Side-chain preferences of a minibinder against a bacterial CBS domain-containing protein

A leucine projected from a helix of the target, a bacterial CBS domain-containing protein, at the point where the strands and helix of a 63-residue minibinder met. Around it lay a nonpolar patch edged with arginines. All structures and effects on binding described here were computed, and none was tested experimentally.

Target sequence: MAIARDLLKSKRQDFIVSVPPYATVLEAIKVMADNNVGALLVMQDGKIAGIISERDIVRKVDLLGKISATALVREIMTEKVLYVNASQPIQECMALMTEKRIRHLPVLDGEQLLGVISIGDVLRDAIDEREFIISQLEHYIRAGG

Starting binder sequence: PFYLPQVALRRLEDENGRAYLRLEIELPDGEIAGREFNTVAPTEDEFDDASEDLLTAFYRQLQ

Backbone model:
Amino acid sequence: MAIARDLLKSKRQDFIVSVPPYATVLEAIKVMADNNVGALLVMQDGKIAGIISERDIVRKVDLLGKISATALVREIMTEKVLYVNASQPIQECMALMTEKRIRHLPVLDGEQLLGVISIGDVLRDAIDEREFIISQLEHYIRAGG
Amino acid sequence: PFYLPQVALRRLEDENGRAYLRLEIELPDGEIAGREFNTVAPTEDEFDDASEDLLTAFYRQLQ
Repeated sequence: MAIARDLLKSKRQDFIVSVPPYATVLEAIKVMADNNVGALLVMQDGKIAGIISERDIVRKVDLLGKISATALVREIMTEKVLYVNASQPIQECMALMTEKRIRHLPVLDGEQLLGVISIGDVLRDAIDEREFIISQLEHYIRAGG
Repeated sequence: PFYLPQVALRRLEDENGRAYLRLEIELPDGEIAGREFNTVAPTEDEFDDASEDLLTAFYRQLQ
């Protein structure tokens, strides 16, 4: 059974992309763009202070009348961060993300942050490799509606 | 009990021969739900959006 640790290994991510809570939202956007990621951990003093995502930025900055150049990450970040243990089965990560409407889960081994998995990472791992190859040959595409 | 969804990523072509992707999930009732991308290289955010939509549809049927 695949676990959260296995998913992180398949991503081959050697570092964790993060910003401090006192960074501006614009700075966070630049970090996301530069690293081609949709979310960042917000870190302070080696601890997770929150998570900030592009989707949350668009929704919260616009709706709250803020300006990304001056608004701080801590003003719009999600502060209550659910995490999973490295041994958590992937199907449980799937269910948790869906039930709690969470797109990103930090993965810990004890107190050590190993990385972050996304809902897309989890679903991508569920793709049957035979289904992926067969989709290039339309007659193998599952019919049904 | 947790179900493992059946997931497929299909490469399709439009009328002009341009390739695009469709992400599909088999719902518990056996029907196929899908989301299409305009390219063969969707961004992480585009893929996450589609994944959230499809997994939400899947788990709603399990309740």

That leucine, target L123, was enclosed by binder V7 and L23 from the strands and S51 and L55 from the helix. The binder helix also covered target I119, placed Y59 against target M94, and paired D45, D49 and E52 with target R103. Each round made substitutions in the parent, the best design up to that point.

Round 1 combined D49Y, S51V and Y59W, and scored far below the parent. No reliable binding arrangement emerged. The substitutions, all helical, removed a charge partner of target R103, put a branched side chain beside target I119 and L123, and enlarged the ring facing target M94. Any of these could have been responsible.

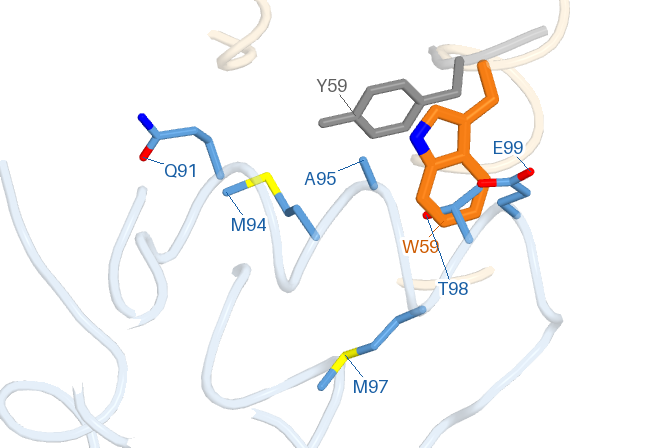
Y59W laid onto the parent's pose near target M94, A95 and T98, with the old side chain gray, the new one orange and target residues blue. Throughout, dashed lines are the polar contacts of just the one model drawn; only those that persist from model to model count as bonds in the text.

In round 2, R10L, D48E and S51L also scored far below the parent, leaving the binder's placement uncertain. Binder R10 had made no lasting contact, but D48 had rested on target I119 and hydrogen-bonded to the backbone of target G120. A longer acid may have spoiled that geometry, or leucine may have crowded position 51.

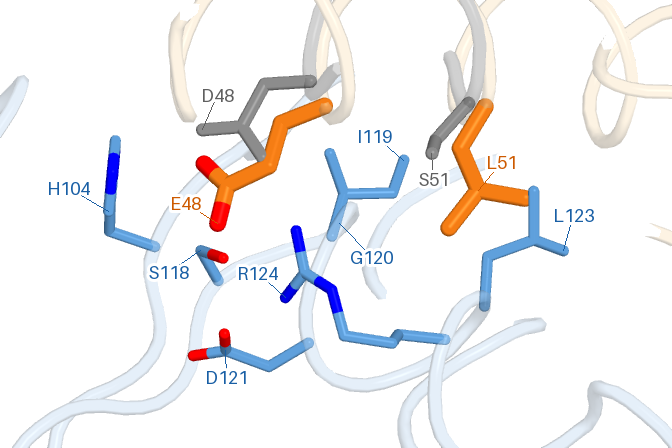
D48E and S51L laid onto the parent's pose beside target I119, G120 and L123.

Round 3 introduced E26W, I32Y, F47Y and S51L, which together scored far below the parent. The complex could not be modelled with confidence. Strand positions 26 and 32 had lain outside the interface, whereas binder F47 had leaned on target G120 and R124. A larger residue at 51 was again a suspect, though never tested alone.

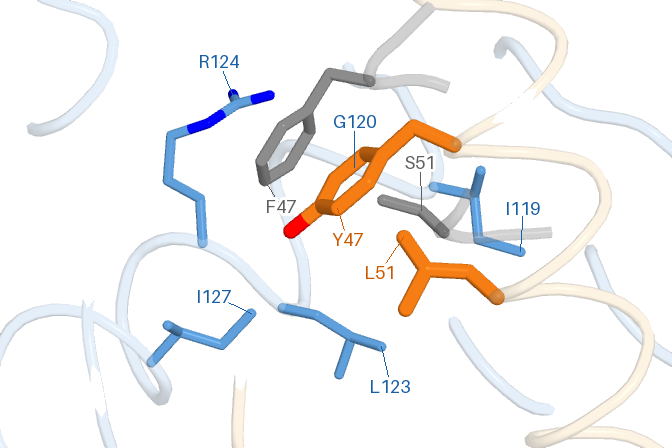
S51L and F47Y with target I119, G120, L123 and R124.

With L4I, R10Y and L55F, round 4 scored far below the parent and yielded no dependable pose. Binder L4 had touched target Q91 from a loop, and L55 had fitted against target I119 and L123. A rigid ring may have suited that surface less well than leucine, although its effect was not isolated.

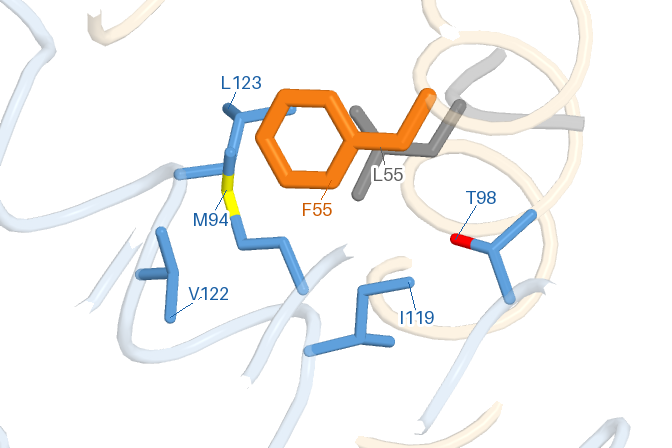
L55F among target M94, I119 and L123.

The substitutions of round 5, R10Y, L12M and E44A, scored below the parent. On the first strand, Y10 only grazed target E131 and M12 made no steady contact. Alanine at helix position 44 lay against target N36 but gave up the glutamate's hydrogen bond to the backbone of target G38, a plausible cost.

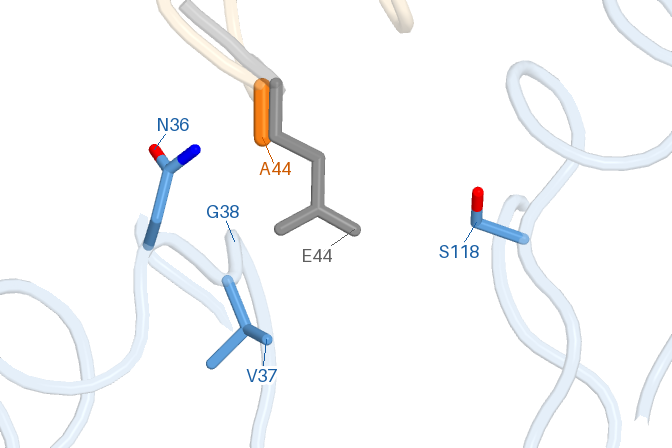
E44A next to target N36, V37 and G38.

Round 6 brought L9F, R10K, E26Y and F47Y, and the variant scored far below the parent. Binder Y47 still met target G120 and R124, and positions 10 and 26 stayed clear of the interface. However, L9 had packed against target I127, whereas F9 merely brushed target I133 and L137. This loss, with that of the binder E44 hydrogen bond, may have contributed.

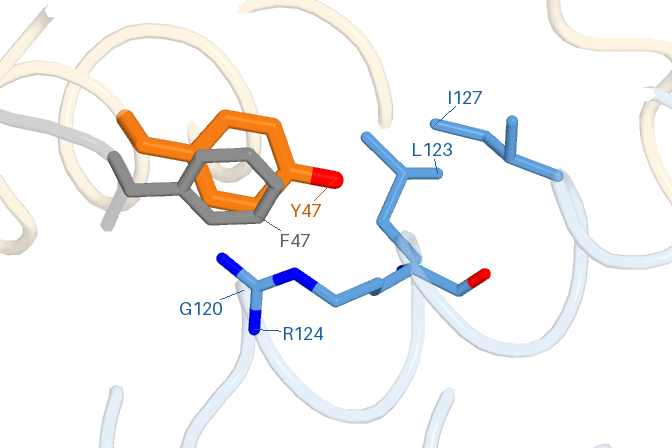
F47Y with target G120, L123 and R124.

In round 7, F2Y, L4M, G34A and S51A scored above the parent. In the opening loop, Y2 met target Q91 and E92 in place of E92 and A95, and the flexible M4 kept target Q91 while reaching M94 and A126. Strand residue A34 made no steady contact. Binder A51 retained target I119 and L123, staying small while removing a hydroxyl from nonpolar surroundings. Better hydrophobic packing at 4 or 51 was a likely explanation, and all four substitutions passed into the new parent.

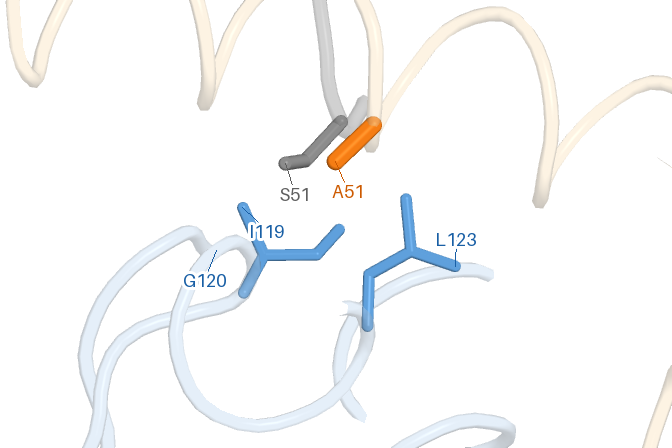
S51A facing target I119, G120 and L123.

Round 8 tested V7W, L21D, L23W and E44F, and scored far below this parent, with no credible complex. Binder V7 and L23 had both touched target L123, where two tryptophans may have been too bulky. An aspartate at strand position 21, away from the target, could also have disturbed the binder's fold.

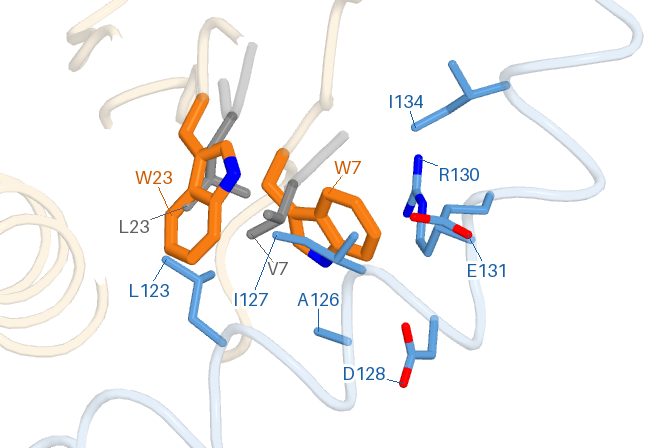
V7W and L23W near target L123, A126 and I127.

R11Q, P42A and L55Q, tried in round 9, likewise scored far below the parent. The binder could not be placed reliably. Of the replaced residues, only L55 had steadily engaged the target, at M94, I119 and L123, so a polar amide on that hydrophobic patch was the likeliest cause.

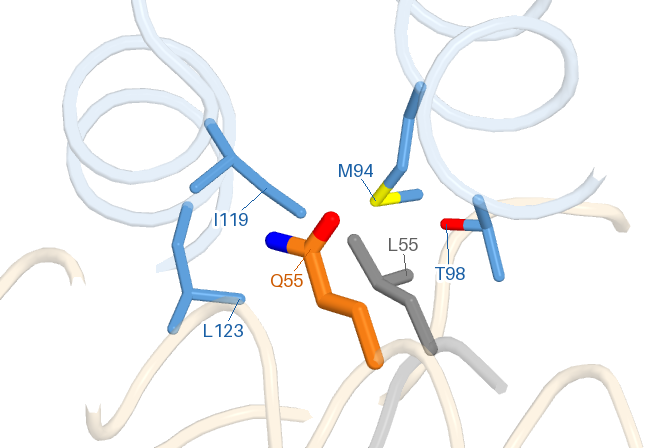
L55Q with target M94, I119 and L123.

Round 10 combined M4E, A19P, A41D and E44D and scored about level with the parent, which was retained. Binder position 44, by then only loosely in contact, gained a salt bridge to target R124. Meanwhile E4 lost the methionine's packing and only skimmed target Q91. The two effects may have cancelled, as positions 19 and 41 remained off the interface.

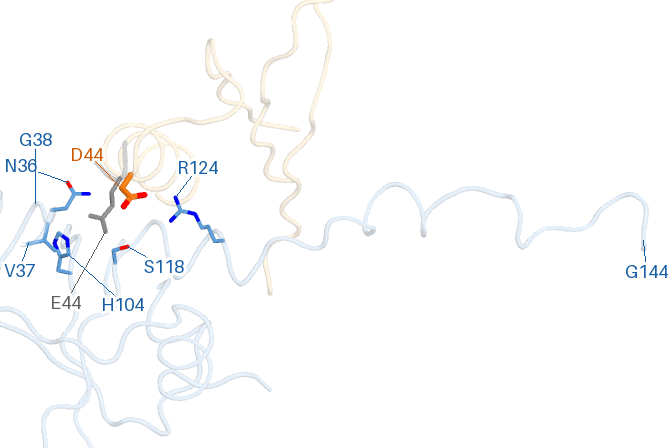
E44D near target N36, G38 and R124.

In round 11, the variant bearing R10A, E44P and L55A scored below the parent. Positions 10 and 44 made only glancing contacts before and after. Binder A55 still reached target I119 but no longer M94 or L123. Elsewhere, binder L23 parted from target L123, and binder D48 and E52 from target I119. Despite a new hydrogen bond from D48 to target S118, the interface appeared underfilled.

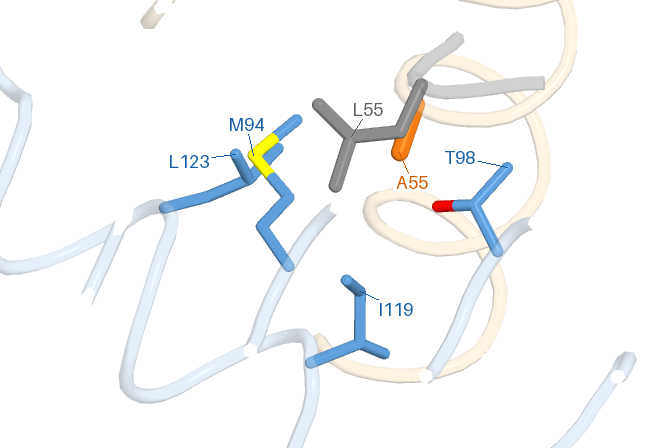
L55A opposite target M94, I119 and L123.

Round 12, with R11Y, V40T, D45E and T56Y, scored about the same as the parent and was not carried forward. Positions 11 and 40 did not engage the target. Binder E45, like the aspartate, paired with target R103 while lying near the like-charged target E54. On the helix, Y56 turned a faint contact with target T98 into packing on T98 and R101, with a hydrogen bond to the latter. The contacts did not explain why this brought no gain.

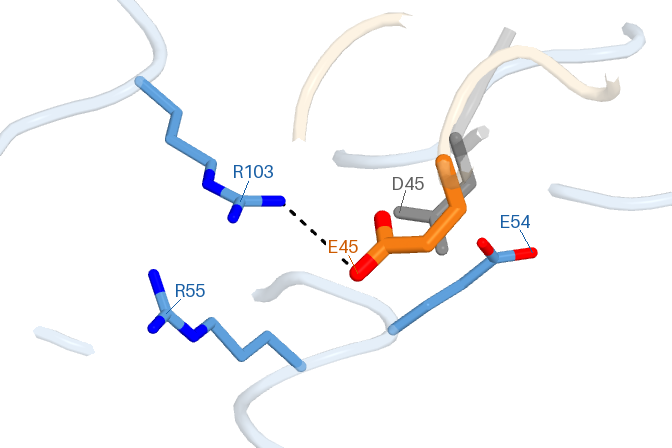
D45E beside target E54, R55 and R103.

V40F, F47Q and L55Y followed in round 13 and scored below the parent. Loop position 40 stayed out of contact, while Q47 traded packing on target G120 and R124 for a hydrogen bond to R124. Binder Y55 kept the leucine's partners and L9 gained target F132, but binder M4, P5 and V7 lost target A126, M94 and L123, respectively. The larger ring may have displaced these neighbours, and losing the ring at 47 may also have mattered.

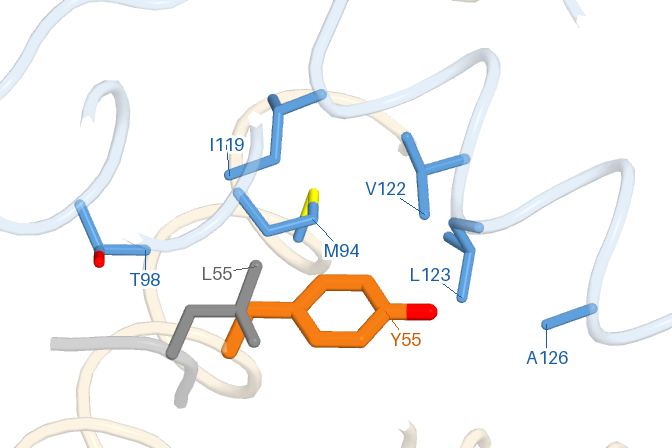
L55Y among target M94, I119, L123 and A126.

Round 14 introduced E44R, D49E and T56F, scoring far below the parent. The binder shifted, bringing R44 against target Y140 and G145 and F56 against target R101, while binder A51 left target I119. Binder D49 had formed salt bridges with target R55 and R103, yet E49 held no steady contact. Keeping the charge did not preserve the pairing, although the cause of the shift remained unclear.

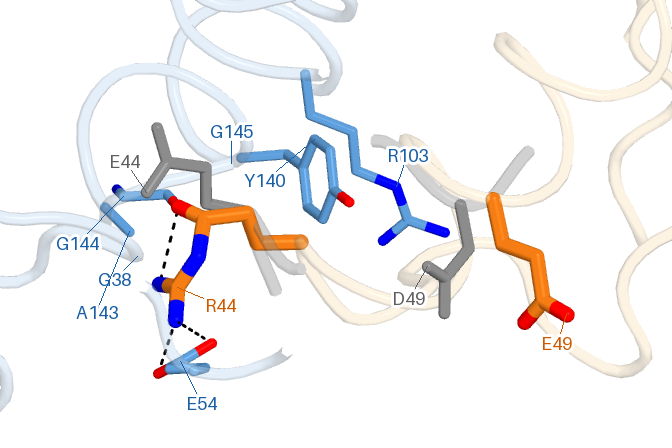
E44R and D49E with target R103, Y140 and G145.

In round 15, Y3P, A19P and Y59F scored above the parent and were all carried forward. Loop position 3 still only brushed target Q91, and strand position 19 remained out of contact. Binder F59 kept target M94 and A95 but released T98. Binder F47 gained target L123, and binder M4 lost target Q91. Dropping the hydroxyl may have suited the nonpolar surface, or the prolines may have stiffened the binder.

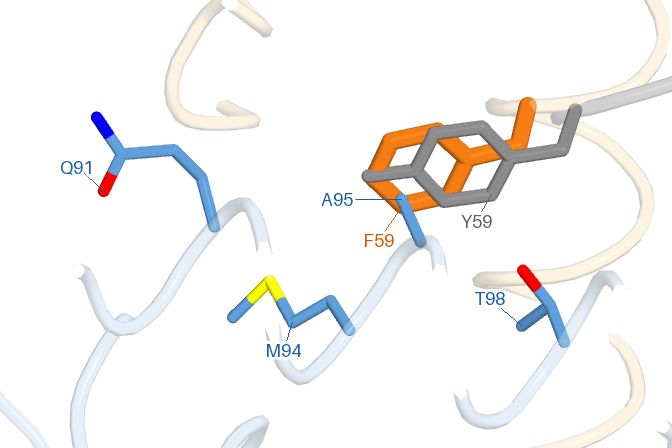
Y59F with target Q91, M94, A95 and T98.

Round 16 applied P3Y, L55Q and F59N, and the result scored far below the parent, without a trustworthy pose. P3Y restored a previously tolerated residue. Suspicion therefore fell on the two amides, which replaced the hydrophobic side chains covering target M94, A95, I119 and L123.

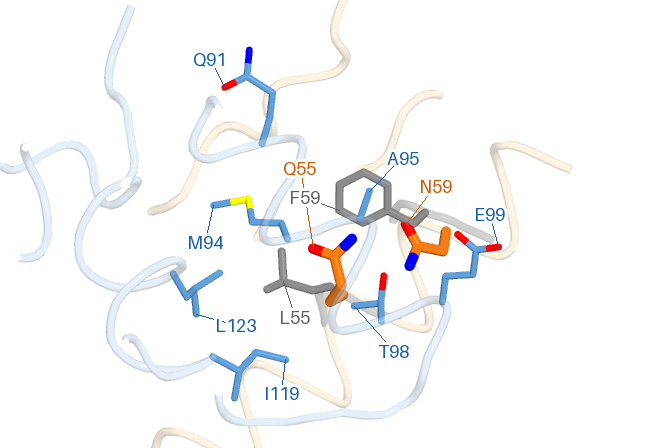
L55Q and F59N laid onto the parent's pose near target M94, A95, I119 and L123.

The best design overall came from round 15 and carried F2Y, Y3P, L4M, A19P, G34A, S51A and Y59F. It scored far above the starting binder, and its interface was predicted with confidence.

Final binder sequence: PYPMPQVALRRLEDENGRPYLRLEIELPDGEIAAREFNTVAPTEDEFDDAAEDLLTAFFRQLQ

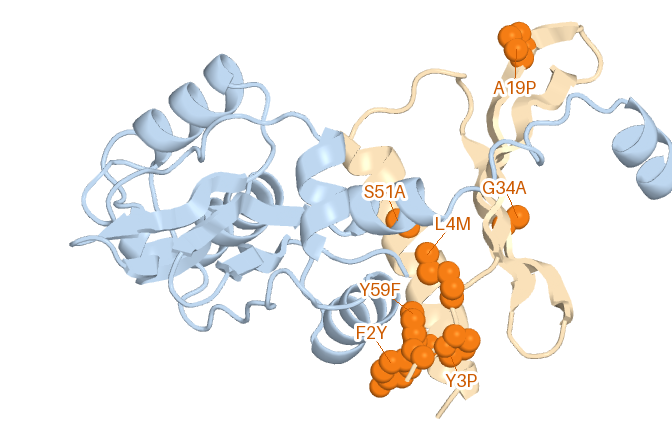
The whole final complex, with the target pale blue, the binder pale orange and side chains that differ from the start as orange spheres.

Although substitutions were always tested in groups, the predictions favored close nonpolar coverage of target M94, I119 and L123. On the binder, this meant a small alanine at 51, leucine at 55, phenylalanines at 47 and 59, methionine at 4, and aliphatic residues at 7, 9 and 23. At the rim, the favored design kept binder D48 against the backbone of target G120, and binder D49 and E52 facing the basic patch of target R55 and R103. Extra polar contacts at 44 or 56 came with no net predicted gain. The predictions disfavored variants with added bulk at 7, 23 or 51, amides at 47, 55 or 59, a smaller or aromatic residue at 55, or a replacement for D49.